Designing a minibinder against a Klebsiella FimD/PapC C-terminal domain

The target is a FimD/PapC C-terminal domain-containing protein from Klebsiella, and the sequence used here may be just one domain of it. FimD and PapC are ushers, outer-membrane proteins that assemble bacterial pili.

Target sequence: MKISYQARQGYPLLITVTGAAHPLPFGTEVHDASGRTVGYVGQGGQIYARVEQVRGVLTVRAGEQSCRLAYVLSNGQAETLEQLSLRCE

The binder is a helical miniprotein of 78 residues.

Starting design: SNRSRRFTRRQARNFYELNRDSQEEIFEQMIRNIEQNGGRLSRRDKEDLENFFEIMIEEFGDQFERYLRRIRRFRVDD

Structure prediction before any mutation:
Amino acid sequence: MKISYQARQGYPLLITVTGAAHPLPFGTEVHDASGRTVGYVGQGGQIYARVEQVRGVLTVRAGEQSCRLAYVLSNGQAETLEQLSLRCE
Amino acid sequence: SNRSRRFTRRQARNFYELNRDSQEEIFEQMIRNIEQNGGRLSRRDKEDLENFFEIMIEEFGDQFERYLRRIRRFRVDD
Repeated sequence: MKISYQARQGYPLLITVTGAAHPLPFGTEVHDASGRTVGYVGQGGQIYARVEQVRGVLTVRAGEQSCRLAYVLSNGQAETLEQLSLRCE
Repeated sequence: SNRSRRFTRRQARNFYELNRDSQEEIFEQMIRNIEQNGGRLSRRDKEDLENFFEIMIEEFGDQFERYLRRIRRFRVDD
């Protein structure tokens, strides 16, 4: 018996990262401004995340590389995966 | 071998719970993006994805096997 379903409200994102000196490593955690883990780096340095706000900042830290990603969602549709291209700053 | 597994069972479980309602859409879009890029992956990305989906199958069931099969067919890029 596990009723531990924890479907989170929010907006699922697929983020293509540009401007990074090196591709972000697969499996690296992505954090929101409060420090919560909201996603992970997948293949090719892309990010899979779920955010609760239509705008914000995500942070990825991998060794000495740090990447700040500011985002603004176009539609904010919770049921639709939103694809973004964001510059690593 | 010291970094051969970049995605652990704990991380896979956390990913599963984080994306439970949208994971099929996420994985389908991931696969579609690879296909649109000529079906090419770096060796590292391919190995990481295969390991990730192997763990997902072990932990959560055979519904993820279709993704592993599709990943295995992609070419290794340089």

The site consists of target strand residues, including P12, L14, V38, Y40, Q43, Y48 and R50, and loop residues such as F26, T37, G44 and L81. Every structure and every effect on binding described here comes from computation rather than experiment. Each mutant is built on the current lead and compared with it. Mutations always refer to the binder. The first lead is the starting design, which cannot be placed reliably on the target.

The first mutant, N33S, ranks about the same as the start. It shortens a polar side chain in helix 2, and the binding mode remains uncertain, so there are no dependable contacts to compare. The mutation is dropped.

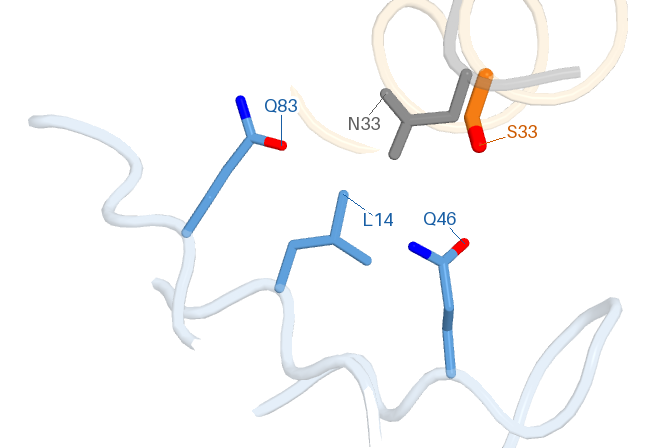
N33S beside target L14, Q46 and Q83, with the old side chain in gray, the new one in orange and target residues in blue. The close-ups each come from a single predicted structure, whose polar contacts are dashed; the description keeps to bonds found in a majority of the models.

For F7L, the predicted effect is neutral. An aromatic ring in the binder's N-terminal loop becomes a smaller aliphatic group, but the binder still finds no definite position, and F7 stays.

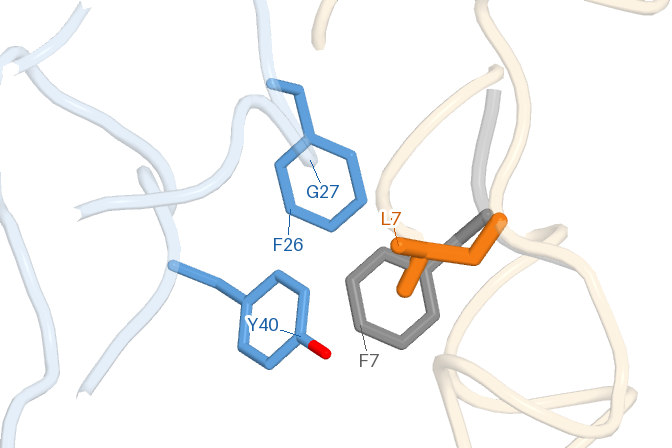
F7L with target F26, G27 and Y40.

Combining F7L with E17K also leaves the ranking essentially unchanged. The second mutation reverses a charge in helix 1, yet the complex remains poorly defined. Neither is kept.

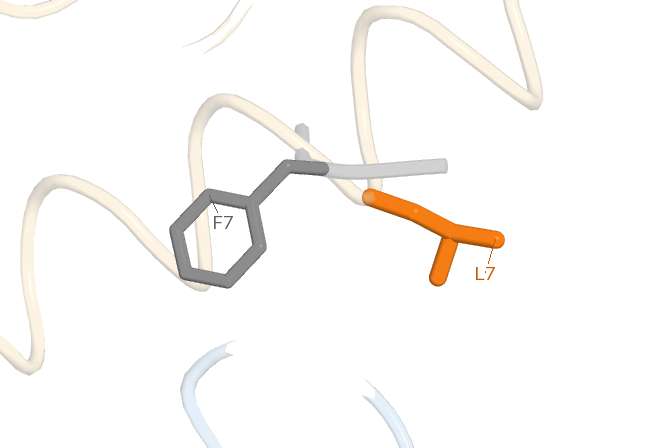
F7L with the old binder overlaid on the new pose, where no target residue is near enough to draw.

N19F is predicted to stabilize the complex greatly. The binder now has a well-defined pose, in which F19 of helix 1 lies against target Y48, A49 and R50. A phenyl ring can cover tyrosine, alanine and the hydrocarbon stretch of arginine, so it probably supplies a hydrophobic anchor that the small, polar asparagine could not. This mutant becomes the current lead.

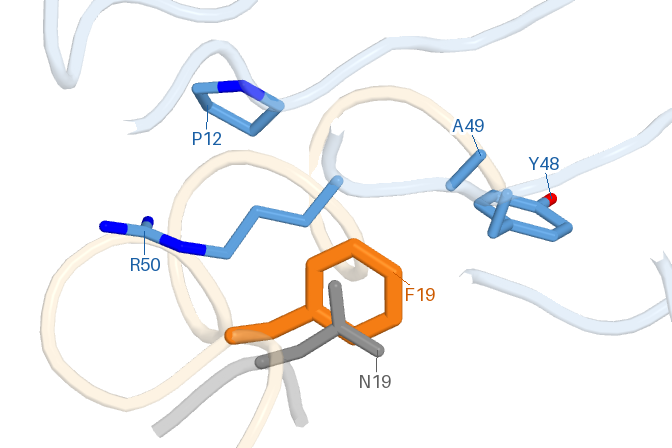
N19F with target P12, Y48, A49 and R50.

The mutant carrying F19Y and L41M ranks worse. Y19 retains the contacts with target Y48, A49 and R50 and adds hydrogen bonds to the backbone of Y48 and A49. In a binder loop, M41 rests against target Q43, which leucine only grazed. These apparent gains do not explain the decline. Burying a hydroxyl may cost more than its hydrogen bonds repay, but the two mutations cannot be judged separately. Both are discarded.

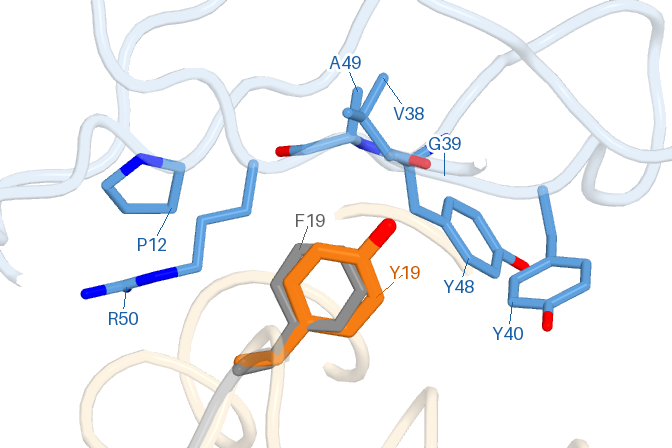
F19Y with target P12, V38, G39, Y40, Y48, A49 and R50.

Q29N makes no appreciable difference to the ranking. In helix 2, glutamine reaches target L14, L81 and Q83, while the shorter asparagine reaches only L14. Elsewhere, binder N14 gains a hydrogen bond to target Y40, and binder D45 loses one to the backbone of target G44. The gains and losses may cancel, and the lead keeps Q29.

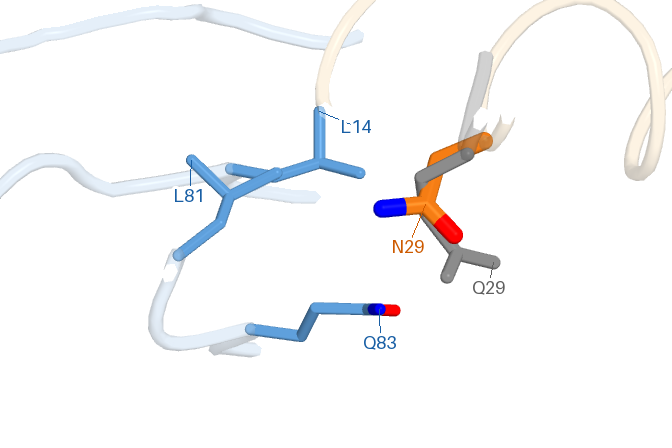
Q29N with target L14, L81 and Q83.

The predicted effect of S22H is strongly negative. S22, in the loop between helices 1 and 2, sits against target P12, and with histidine there the binder no longer docks reliably. A likely reading is that this turn has too little room for a ring. Serine stays.

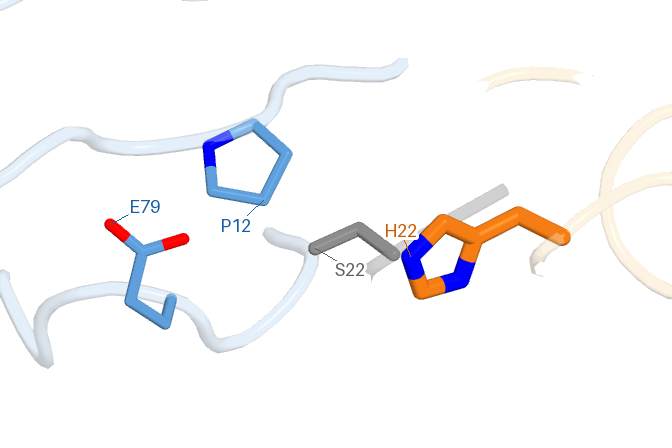
S22H overlaid on the earlier design's pose, with target P12 and E79.

F15M is predicted to destabilize the complex. F15 of helix 1 contacts target Y40, and methionine touches both Y40 and Y48. Binder I26 also gains contact with target P12, and binder N33 a hydrogen bond to target Q46. The added contacts do not account for the result, though a rigid aromatic ring may suit this tyrosine-lined surface better than a flexible chain. The mutant is set aside.

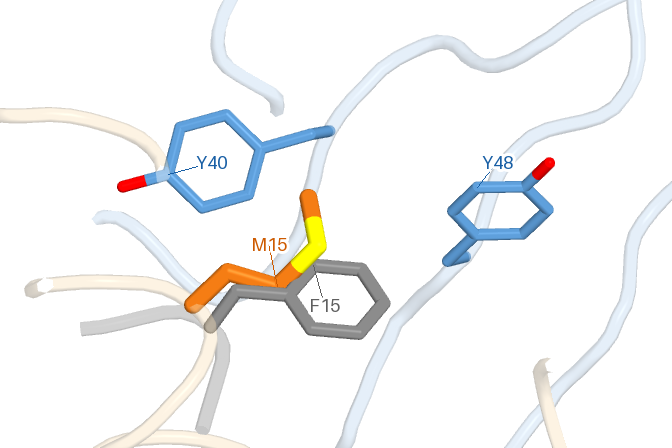
F15M with target Y40 and Y48.

Together, F15I and N33H rank far worse. Beforehand, F15 leans on target Y40 and N33 only brushes target L14, Q46 and Q83. Afterward, no dependable pose remains. Loss of the ring at position 15 would fit the methionine result, but the larger histidine at 33 could also be responsible. Neither is adopted.

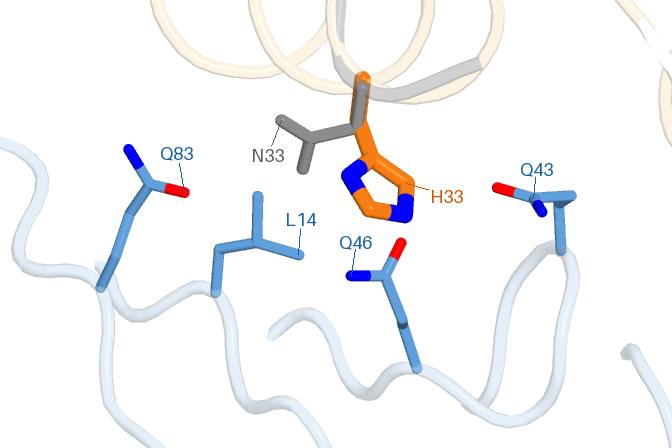
N33H overlaid on the earlier design's pose, with target L14, Q43, Q46 and Q83.

With I26F and M30T, the predicted effect is roughly nil. Both original helix 2 residues contact target Y48. The new phenylalanine spreads across target P12, L13, L14, Y48 and L81, the threonine hydrogen-bonds to Y48, and binder F15 now reaches Y48 too. One side chain grows as its neighbor a helical turn away shrinks, so they may compensate for each other. The lead is unchanged.

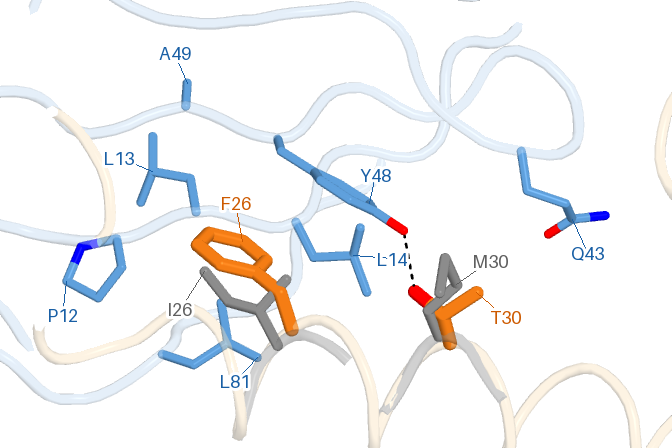
I26F and M30T with target P12, L13, L14, Q43, Y48, A49 and L81.

F19Y paired with E25D is predicted to destabilize the complex severely. In the lead, F19 covers target Y48, A49 and R50, and E25 of helix 2 lies along target L81. The mutant cannot be placed with confidence. Tyrosine at 19 has now appeared in two poorer mutants, but never alone, and shortening E25 may also weaken its contact with L81. Both mutations are rejected.

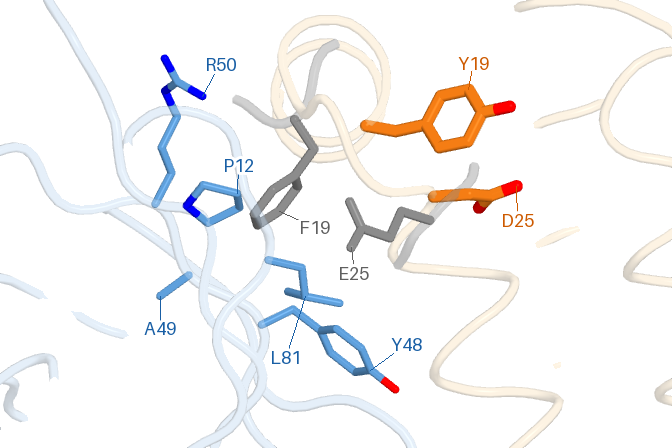
F19Y and E25D overlaid on the earlier design's pose, with target P12, Y48, A49, R50 and L81.

R6I ranks level with the current lead. Arginine and isoleucine at this loop position both touch target F26, which suggests that either can offer the ring some hydrocarbon surface and that the charge matters little. R6 is retained.

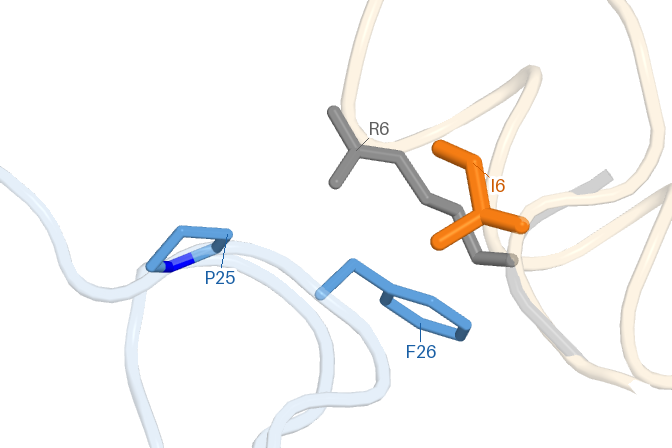
R6I with target P25 and F26.

For D45T, the predicted effect is large and negative. D45 of helix 3 lies against target Q43 and hydrogen-bonds to the backbone of target G44, whereas the threonine mutant has no settled binding mode. Its shorter, branched side chain may fit this spot poorly. The hydrogen bond is unlikely to be the whole explanation, since Q29N lost it without penalty. Aspartate stays.

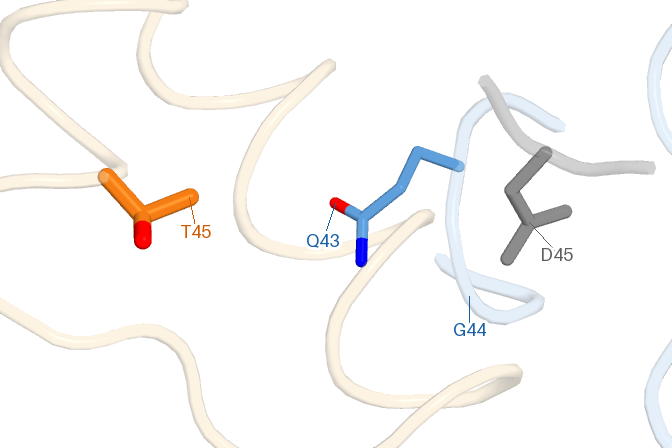
D45T overlaid on the earlier design's pose, with target Q43 and G44.

The M30L mutant ranks worse. Methionine reaches target Y48, but leucine contacts target Q43 instead. Both methionine and the threonine tried earlier engage Y48, so losing touch with that tyrosine is a plausible cause. The lead keeps M30.

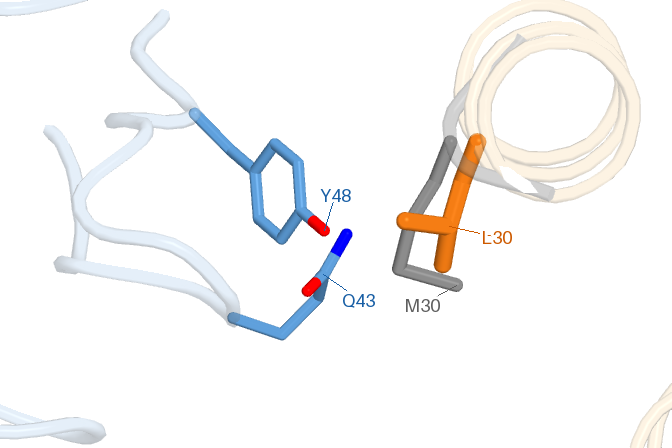
M30L with target Q43 and Y48.

D48N has a strongly positive predicted effect. This helix 3 position contacts target F26 both before and after, so a change of partners does not explain it. Asparagine is nearly the same size as aspartate but uncharged, and a neutral amide is probably cheaper to shield from water beside an aromatic ring. The mutant becomes the current lead, carrying N19F and D48N.

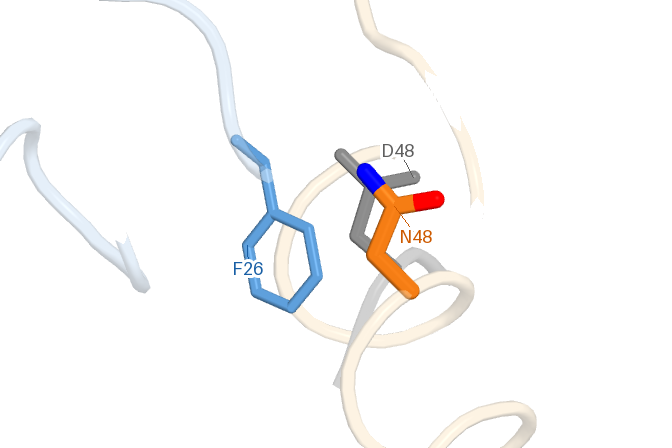
D48N with target F26.

N14H with E17D is predicted to stabilize the complex. In helix 1, N14 hardly reaches target Y40, while histidine lies against T37 and Y40 and hydrogen-bonds to the latter. E17 skims target R8, and D17 makes no lasting contact. Nearby, binder Q11 gains a hydrogen bond to target E29, binder F15 meets target Y48, and the backbone of binder L18 hydrogen-bonds to target R50. Helix 1 appears better seated, although neither mutation is tested alone. Both enter the lead.

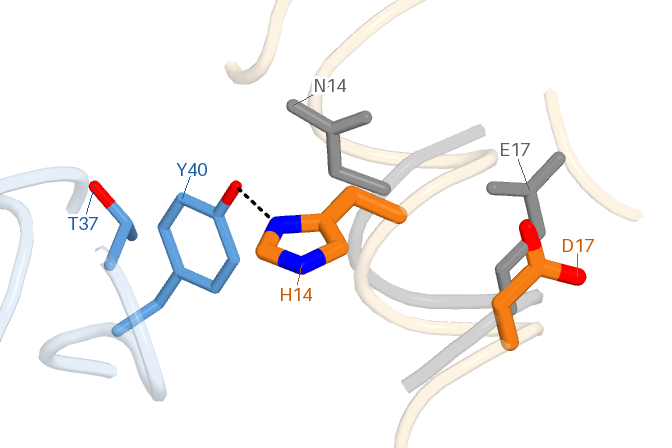
N14H and E17D with target T37 and Y40.

L18F ranks far worse than this new lead. Leucine nestles among target V38, Y40 and R50, while phenylalanine keeps V38 and R50 but loses Y40 and the backbone hydrogen bond to R50. Binder R5 also loses its backbone pairing with target F26, and binder F19 and I26 lose target P12 and L81, respectively. New contacts from binder S22, N33 and F52 do not make up for this. The larger ring seems to shift the whole binder, and L18 stays.

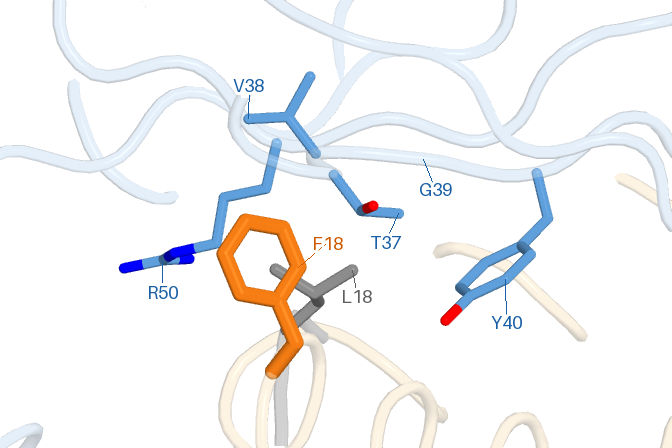
L18F with target T37, V38, G39, Y40 and R50.

On its own, I26F is predicted to destabilize the complex sharply. Isoleucine contacts target Y48 and L81. Phenylalanine adds target L13 and L14, but binder I34 loses target Q43. The ring may displace helix 2 unless a smaller residue at 30 makes room. That would fit the neutral result with M30T, although that pair was tested on an earlier lead. I26 is kept.

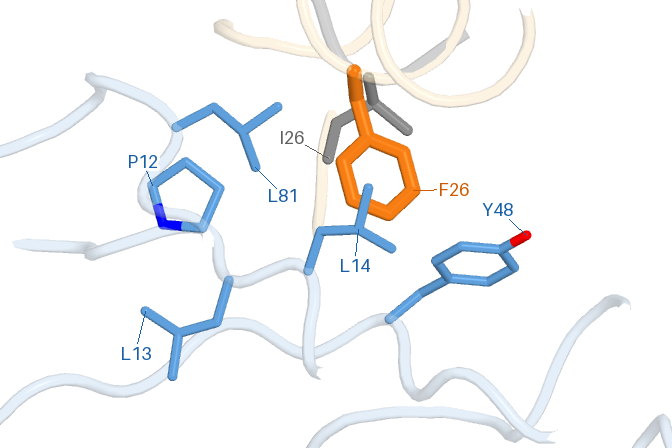
I26F with target P12, L13, L14, Y48 and L81.

The predicted effect of I26V with L49K is strongly negative. In the lead, I26 meets target Y48 and L81, and L49 of helix 3 meets target F26 and Q43. The mutant has no reliable pose. Valine removes hydrophobic surface and lysine brings a charge next to an aromatic ring, so either or both could be at fault. Neither is kept.

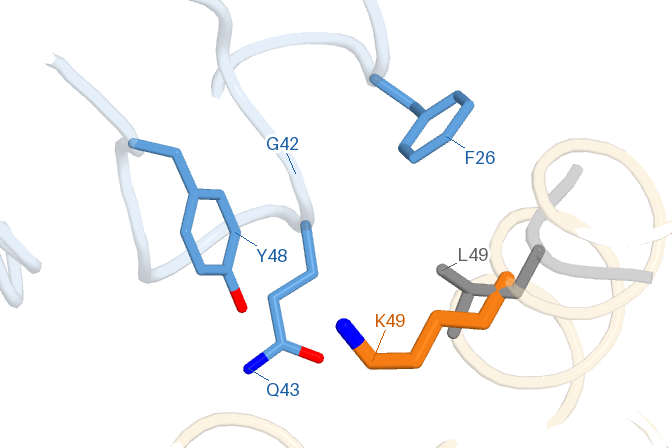
L49K overlaid on the earlier design's pose, with target F26, G42, Q43 and Y48.

The best design overall carries N14H, E17D, N19F and D48N. It ranks far better than the start and has a confidently predicted interface.

Final design: SNRSRRFTRRQARHFYDLFRDSQEEIFEQMIRNIEQNGGRLSRRDKENLENFFEIMIEEFGDQFERYLRRIRRFRVDD

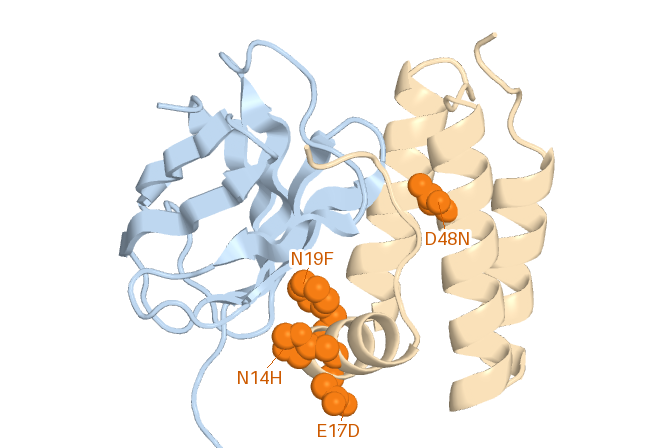
The whole final complex, with the target in pale blue, the binder in pale orange and side chains that differ from the start as orange spheres.

For this target, the predictions favor closely fitted hydrophobic side chains around its Y40 and Y48. Binder position 19 does best with phenylalanine against target P12, Y48, A49 and R50, supported by an aromatic ring at 15 and leucine at 18. Histidine at 14, introduced together with D17, adds both packing and a hydrogen bond at target Y40. From helix 2, isoleucine at 26 and methionine at 30 cover target Y48, with I26 also reaching L81.

Around target F26, the predictions favor uncharged helix 3 residues: asparagine at 48 and, less certainly, leucine at 49. They also favor aspartate at 45 beside target Q43 and G44, and a small residue at 22 beside target P12. Binder positions 6 and 29 tolerate the substitutions tried.

The changes to avoid are extra bulk at 18 or 22, a ring at 26 without room made for it, a negative charge at 48 and, tentatively, tyrosine at 19. Several mutants gain contacts and still rank worse, so the predictions favor side chains that preserve the fit of the whole interface over those that simply touch more of the target.